The target was prephenate dehydrogenase, possibly a single domain of it.

Target sequence: MQAIIEKLNENLKVVYRQALDADKKLDELQQQGHGKFASLFTKDAGFGFEAKRFKPYVLDVAADVDALSKSEQLDEEQLKKTVFKLQQLLQLLATFK

Starting minibinder sequence: SEEELEEEEFKIEQKIDSAEYTNGLLILLYNLLKVKLKKSKDPEEKKKLKKDIKEIKKKIKKAKKIIAKLNKQLKEVRKELKEVRKEEKKN

This is the structural model for those sequences.
């Protein structure tokens, strides 16, 4: 359990930096008047909210990991939800240059 | 510049590491739920587990595609680095 949490947190640090870089580029594009910004994920992605930037989604996953770290037993359903969210972030960031 | 490409290479390598670890967690979950399905005696629980397992399998396939895309990006960056270093030596 703790080893999984440590690895999730290490991955989150990387994802967080990438999210900040991506959000900076989105801010620049918005200031230049380029394009329309839809929410990054639809509600069926499992986040329960919609946002036009990456940072809120990364913070949501970080909160999930924190909740997992405070549980004495592996909550399989919560771990599933957390990993699904993390994969969706990684997928979108992989397409974002 | 060579420095910009080296930073991009590092970032892509970190994305690959994160994606591979995340896929490892998906595989762990897949195996955990298959064991739970085998032990389950509740038809409604079995139905949910089968649905979850199917969804996880789809996510594992997607993870492989993400990793492949990142490896392709890494290969392109390394190719560009080789050309930049070749041009610097030539000049």
């Amino acid at each position: 359990m703790q080893a999984i949490i440590e690895k999730l947190n290490e991955n989150l640090k990387v994802v967080y930096r990438q999210a900040l870089d991506a959000d900076k580029k989105l801010d620049e594009l918005q200031q230049q008047g380029h394009g329309k910004f839809a929410s990054l994920f639809t509600k069926d992605a499992g986040f329960g909210f919609e946002a036009k930037r990456f940072k809120p989604y990364v913070l949501d996953v970080a909160a999930d990991v924190d909740a997992l770290s405070k549980s004495e037993q592996l909550d399989e359903e919560q771990l599933k939800k957390t990993v699904f969210k993390l994969q969706q972030l990684l997928q979108l960031l992989a397409t974002f240059k | 510049s060579e420095e910009e490409l080296e930073e991009e290479e590092f970032k892509i390598e970190q994305k690959i590491d994160s994606a591979e670890y995340t896929n490892g967690l998906l595989i762990l979950l897949y195996n955990l739920l298959k064991v739970k399905l085998k032990k389950s005696k509740d038809p409604e629980e079995k139905k949910k587990l089968k649905k979850d397992i199917k969804e996880i399998k789809k996510k594992i396939k997607k993870a492989k595609k993400i990793i492949a895309k990142l490896n392709k990006q890494l290969k392109e960056v390394r190719k560009e680095l080789k050309e930049v270093r070749k041009e610097e030596k030539k000049n």

Every structure and binding outcome described here was computed rather than measured.

The D52K/I56V mutant was predicted to bind worse than the starting design, which remained the baseline. On the binder's second helix, Asp52 had formed a salt bridge with target Lys80, despite lying near target Glu77, and Ile56 had rested against target Phe84. The mutant could not be placed reliably. Lysine presumably turned the attraction to Lys80 into repulsion, and valine offered the ring less surface, but either could have been responsible.

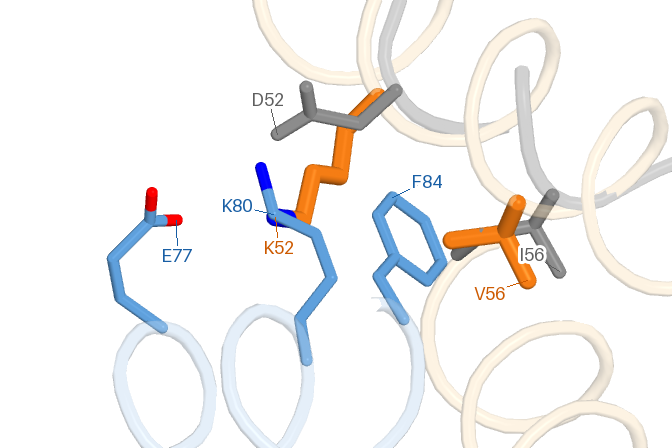
D52K/I56V is laid onto the baseline pose near target Glu77, Lys80 and Phe84, with old side chains gray, new ones orange and target residues blue. Throughout, dashed lines are the polar contacts of just the one model drawn; the text follows the consensus of the predictions, so the two can differ.

With A63S, the binder appeared to bind about as tightly in the model, and the baseline stood. Ala63, on the second helix, had only grazed target Gln87, and serine found no steady partner. Contacts shifted elsewhere with no net effect.

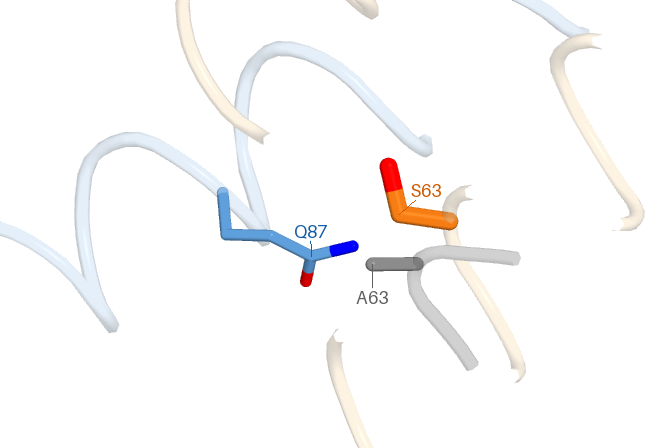
A63S is shown beside target Gln87.

Against the baseline, Y21W/L32F came out worse in the prediction. On the binder's first helix, Tyr21 had lain against target Lys7 and Asn11, while Leu32 had brushed target Leu74 and Glu76. Both substitutions added aromatic bulk that may have been hard to accommodate, but no dependable pose emerged to show it.

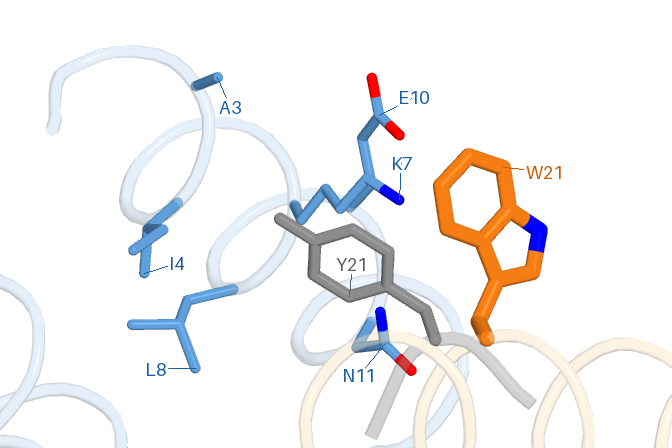
Y21W is shown near target Ile4, Lys7, Leu8 and Asn11.

Next came E8A/I66K, a looser predicted binder than the baseline. Binder Glu8, on the first helix, had paired with target Lys97, and Ile66, on the second, had leaned on target Gln91. Alanine could not keep the salt bridge, and lysine put a charge in place of a hydrophobic group. The complex became uncertain, and the two effects could not be separated.

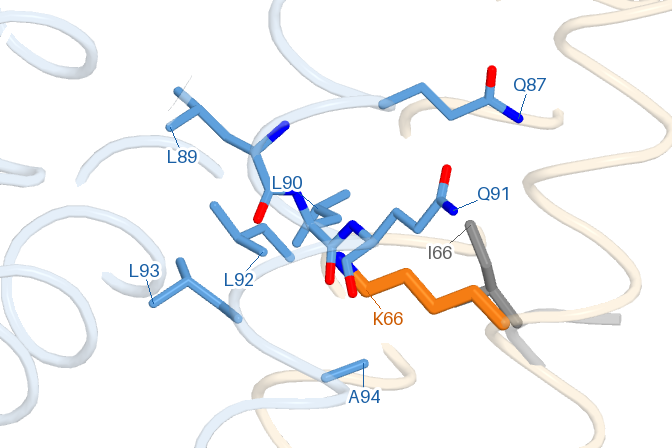
I66K is overlaid on the baseline pose near target Leu90, Gln91 and Ala94.

L25Y likely disfavored complex formation. Leu25, midway along the binder's first helix, had nestled against target Leu8 and Val83. The mutant had no reliable placement, perhaps because a rigid ring with a polar tip fitted poorly between these aliphatic side chains.

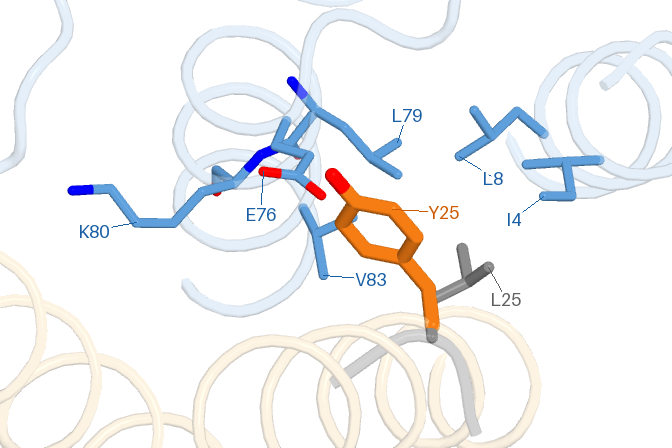
L25Y is overlaid on the baseline pose near target Ile4, Leu8 and Val83.

The L33K/D52N mutant was dropped, with weaker predicted binding. Binder Leu33, on the first helix, had only skimmed target Glu76, and asparagine at 52 removed the charge that had paired with target Lys80. No convincing pose was found. Both mutants lacking Asp52 had now fared worse, which suggested that its salt bridge mattered, although each carried a second substitution.

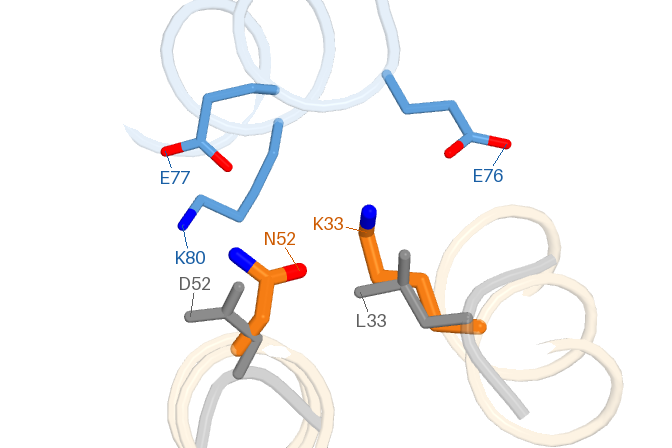
L33K/D52N is overlaid on the baseline pose beside target Glu76, Glu77 and Lys80.

With Y21F/K36A, the modelled binder appeared to hold the target less tightly. Phenylalanine removed the hydroxyl from the ring that had met target Lys7 and Asn11, while alanine removed the salt bridge from binder Lys36, farther along the first helix, to target Glu76. The pose was too uncertain to say which loss counted.

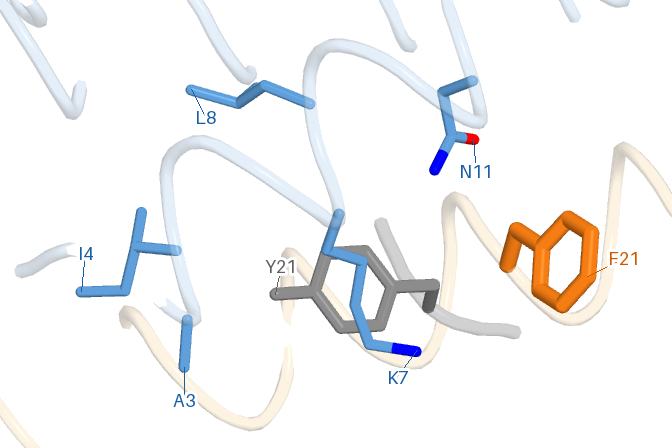
Y21F is shown near target Ile4, Lys7, Leu8 and Asn11.

L29Y compared unfavorably with the baseline in the calculation. Leu29, on the binder's first helix, had fitted against target Leu79, Lys80 and Val83. The mutant lacked a trustworthy pose, and a plausible reading was that this largely nonpolar site had too little room for tyrosine.

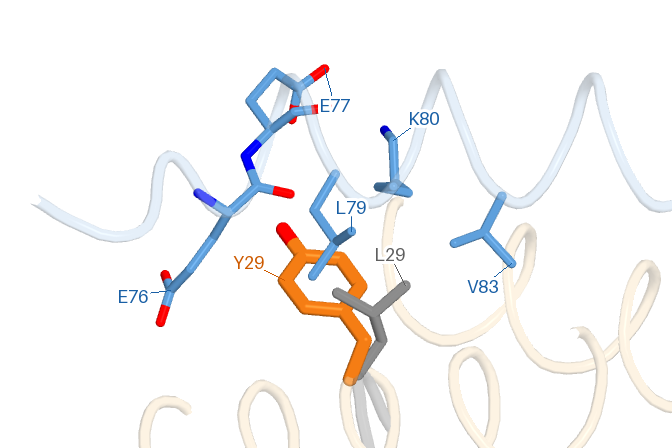
L29Y is overlaid on the baseline pose near target Leu79, Lys80 and Val83.

The next mutant, S18H, was expected to bind more loosely than the baseline. Ser18, on the binder's first helix, had sat against target Leu90. Histidine left the complex poorly defined, possibly because the chains approached too closely there to admit an imidazole ring.

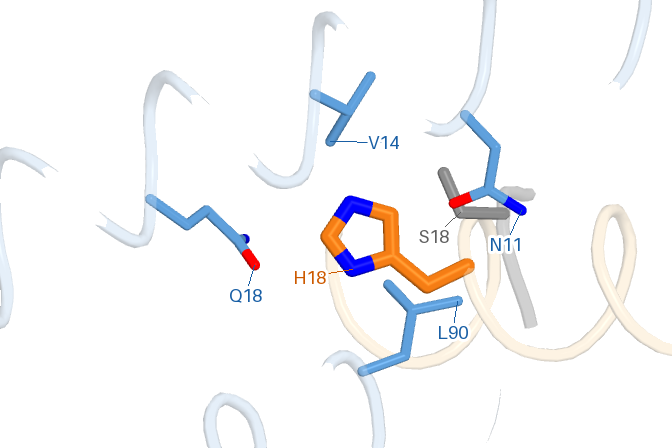
S18H is shown among target Asn11, Val14, Gln18 and Leu90.

E55R was predicted to disfavor complex formation. Glu55, on the binder's second helix, had lain against target Phe84. Arginine may have been repelled by nearby target Lys80, but without a reliable pose that remained a guess.

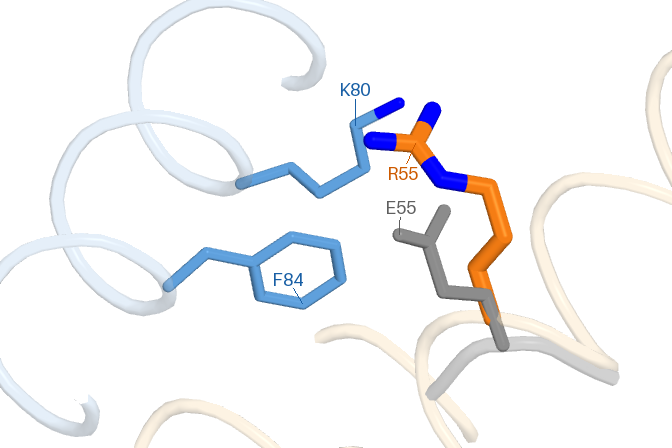
E55R is overlaid on the baseline pose beside target Lys80 and Phe84.

The Y21R mutant was a keeper, predicted to bind far better, and it became the baseline. Where tyrosine had rested on target Lys7 and Asn11, Arg21 hydrogen-bonded to Asn11 and lay along Asn11, Val14 and Leu90. The pose shifted as well. Binder Ser18 gained a hydrogen bond to the backbone of target Leu90, binder Leu25 traded target Val83 for Leu86, and binder Leu28 reached target Lys7. Binder Thr22 and Leu26 let go of target Leu90 and Val83, respectively. Arginine's flexible stem and hydrogen-bonding tip probably suited this mixed polar and nonpolar patch better than an aromatic ring.

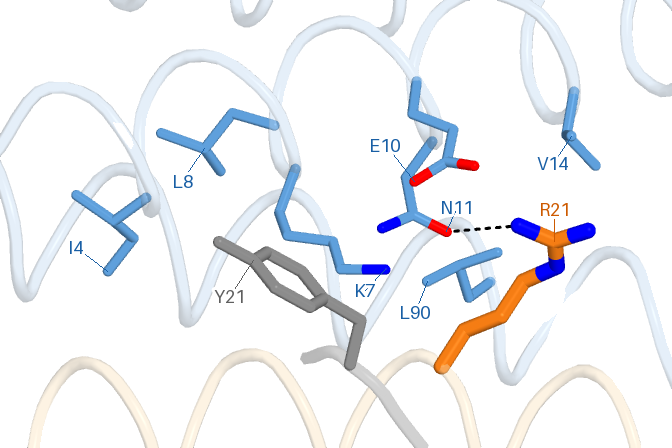
Y21R is shown with target Lys7, Asn11, Val14 and Leu90.

With E45H, the binder appeared to bind more tightly in the prediction, and this substitution was also carried forward. Glu45, on the second helix, had made no lasting contact, whereas His45 hydrogen-bonded to target Glu76. Replacing an acid with a hydrogen-bond donor near that carboxylate plausibly helped. Binder Leu29 also gained target Ile4, and binder Leu32 moved from Ile4 to target Leu74. The improvement came even though binder Lys36 lost its salt bridge to Glu76.

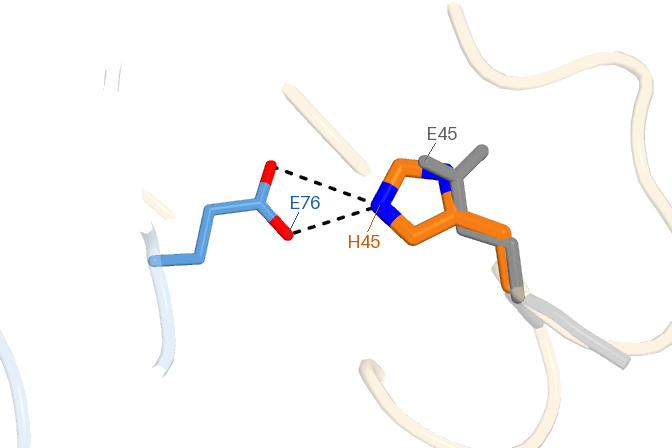
E45H is shown beside target Glu76.

Relative to the new baseline, L25V was computed to be worse. Binder Leu25 had touched target Lys7, Leu8 and Leu86. Valine kept the first two and picked up target Ile4 and Val83, but lost Leu86. Reaching Leu86 may have mattered more than the new contacts, and valine's lower helix propensity could have added to the cost.

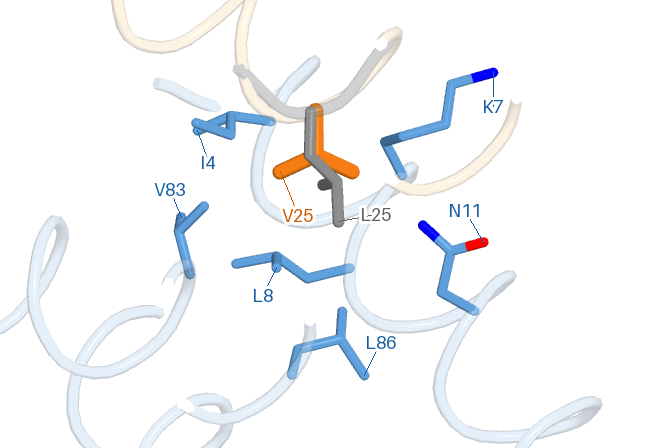
L25V is shown among target Ile4, Lys7, Leu8, Val83 and Leu86.

Next was K15E, about as tight a predicted binder as the baseline, and it was not adopted. In this pose Lys15, on the binder's first helix, had only brushed target Ala94 and Thr95. Glutamate settled against both more fully, but neither offered a charged partner, which may explain why the reversal mattered so little.

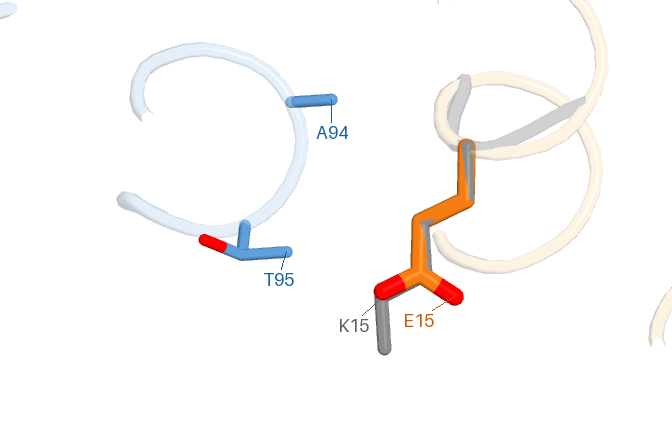
K15E is shown beside target Ala94 and Thr95.

T22L likely disfavored complex formation, and by a large predicted margin. Thr22, on the binder's first helix, had rested on target Gln87. Leucine added contacts with target Leu86 and Leu90 and a backbone hydrogen bond to target Asn11. However, binder Arg21 lost its hold on Asn11, and binder Ser18 lost its hydrogen bond to the Leu90 backbone. The larger side chain seemed to win its own contacts at the expense of more valuable ones next door.

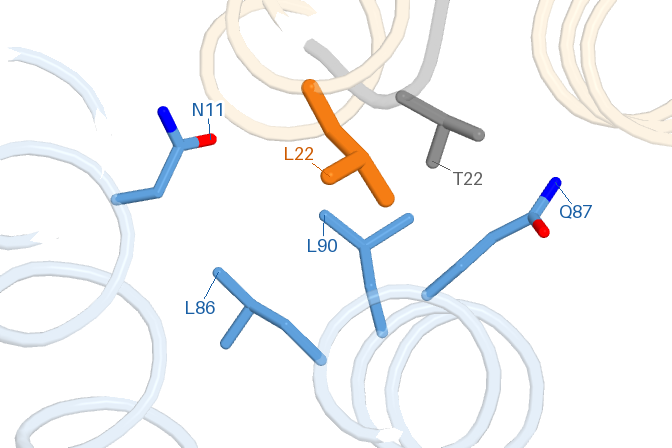
T22L is shown among target Asn11, Leu86, Gln87 and Leu90.

The L28A mutant brought no clear predicted gain or loss and was left aside. Alanine at this first-helix position still touched target Ile4 and Lys7, as leucine had, and binder Leu25 gained a contact with target Asn11. The rest of the leucine side chain apparently contributed little.

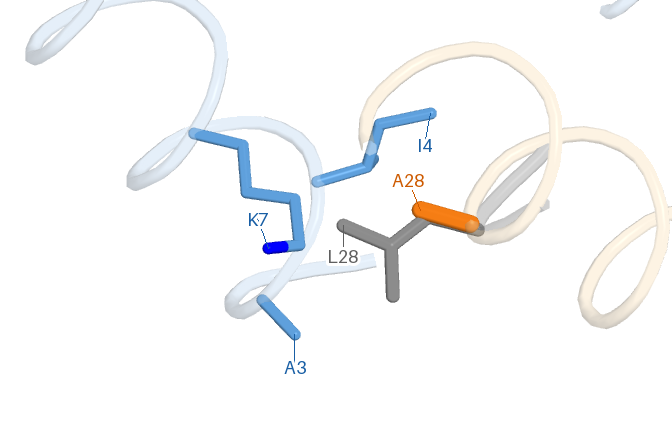
L28A is shown with target Ala3, Ile4 and Lys7.

With K11E, the modelled binder appeared to bind about as tightly, so the baseline was unchanged. Lys11, early in the first helix, had lain against the like-charged target Lys97. Glutamate might have formed a salt bridge, but it scarcely reached Lys97, the last residue of the target chain and perhaps too mobile to be a useful partner.

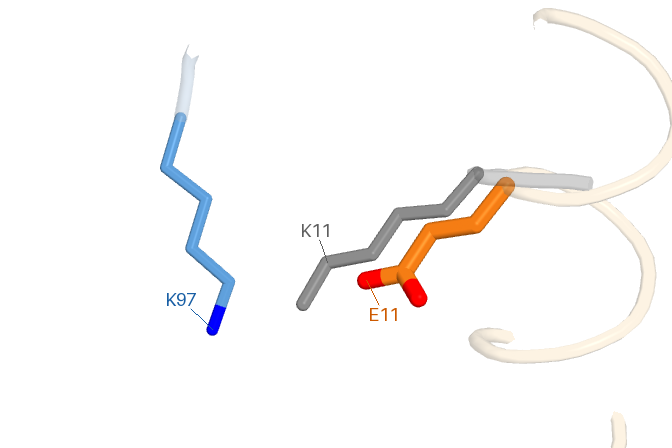
K11E is shown beside target Lys97.

Set against the baseline, K59P was far worse in the prediction. Lys59, on the binder's second helix, had lain across target Phe84, while proline only grazed Phe84 and Gln87. Binder Ile56 also lost Phe84, and binder Arg21 lost its hydrogen bond to target Asn11. A restored salt bridge from binder Lys36 to target Glu76 did not compensate. Proline, which lacks the amide hydrogen a helix needs, probably distorted the backbone and unsettled the wider interface.

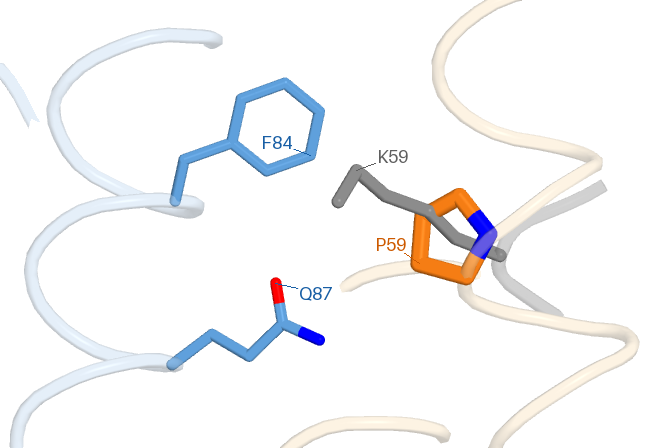
K59P is shown beside target Phe84 and Gln87.

Then came L25M/K36R, a tighter predicted binder than the baseline, and both substitutions were kept. Binder Met25 retained leucine's contacts with target Leu8 and Leu86 but gave up Lys7. Binder Lys36 had been only skimming target Leu74 and Glu76, whereas Arg36 lay against both and formed a salt bridge with Glu76. Arginine's reach and broad charged tip may have helped, as may methionine's flexibility, but neither substitution was tested alone.

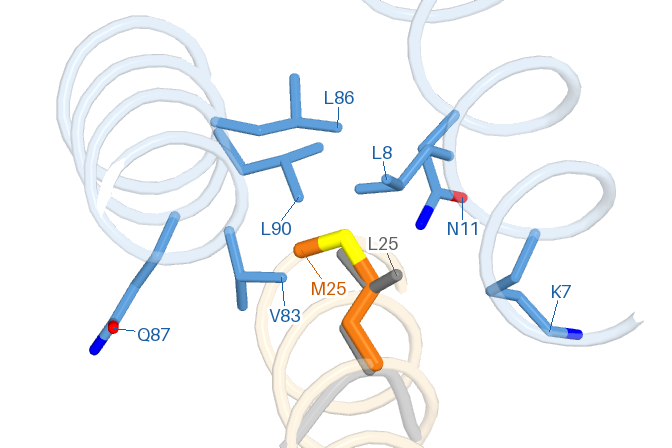
L25M is shown among target Lys7, Leu8, Val83 and Leu86.

The best design overall therefore carried Y21R/L25M/K36R/E45H. It had a confidently modelled interface and was predicted to bind far better than the starting design.

Final sequence: SEEELEEEEFKIEQKIDSAERTNGMLILLYNLLKVRLKKSKDPEHKKKLKKDIKEIKKKIKKAKKIIAKLNKQLKEVRKELKEVRKEEKKN

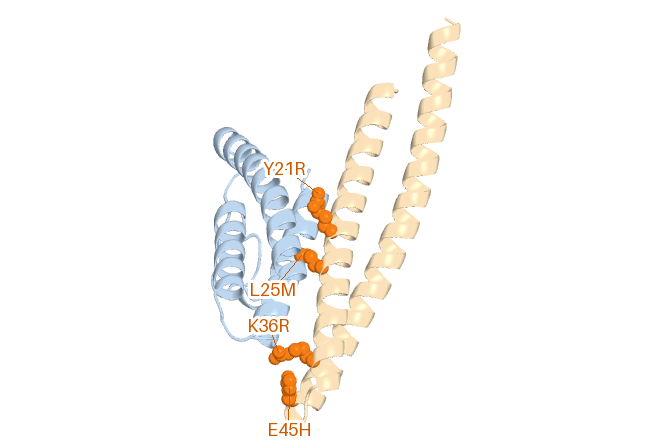
The whole final complex is shown with the target pale blue, the binder pale orange and the side chains that differ from the start as orange spheres.

Taken together, the predictions favored a first binder helix with arginine at 21, bonding to target Asn11 and lying along Val14 and Leu90, flanked by the small Ser18 and Thr22. Farther along, they favored long aliphatic side chains: methionine or leucine at 25 against target Leu8 and Leu86, and leucine at 29 against target Ile4, Leu79 and Val83. The target's acidic Glu76 was best served by histidine at binder position 45 and possibly arginine at 36. On the second helix, the favored design kept Asp52 and Glu55 paired with target Lys80, and Glu55, Ile56 and Lys59 against target Phe84. Binder positions 11, 15, 28 and 63 tolerated the substitutions tried. The predictions argued against extra bulk at 18 or 22, tyrosine at 25 or 29, valine at 25, positive charge facing target Lys80, and proline within the second helix.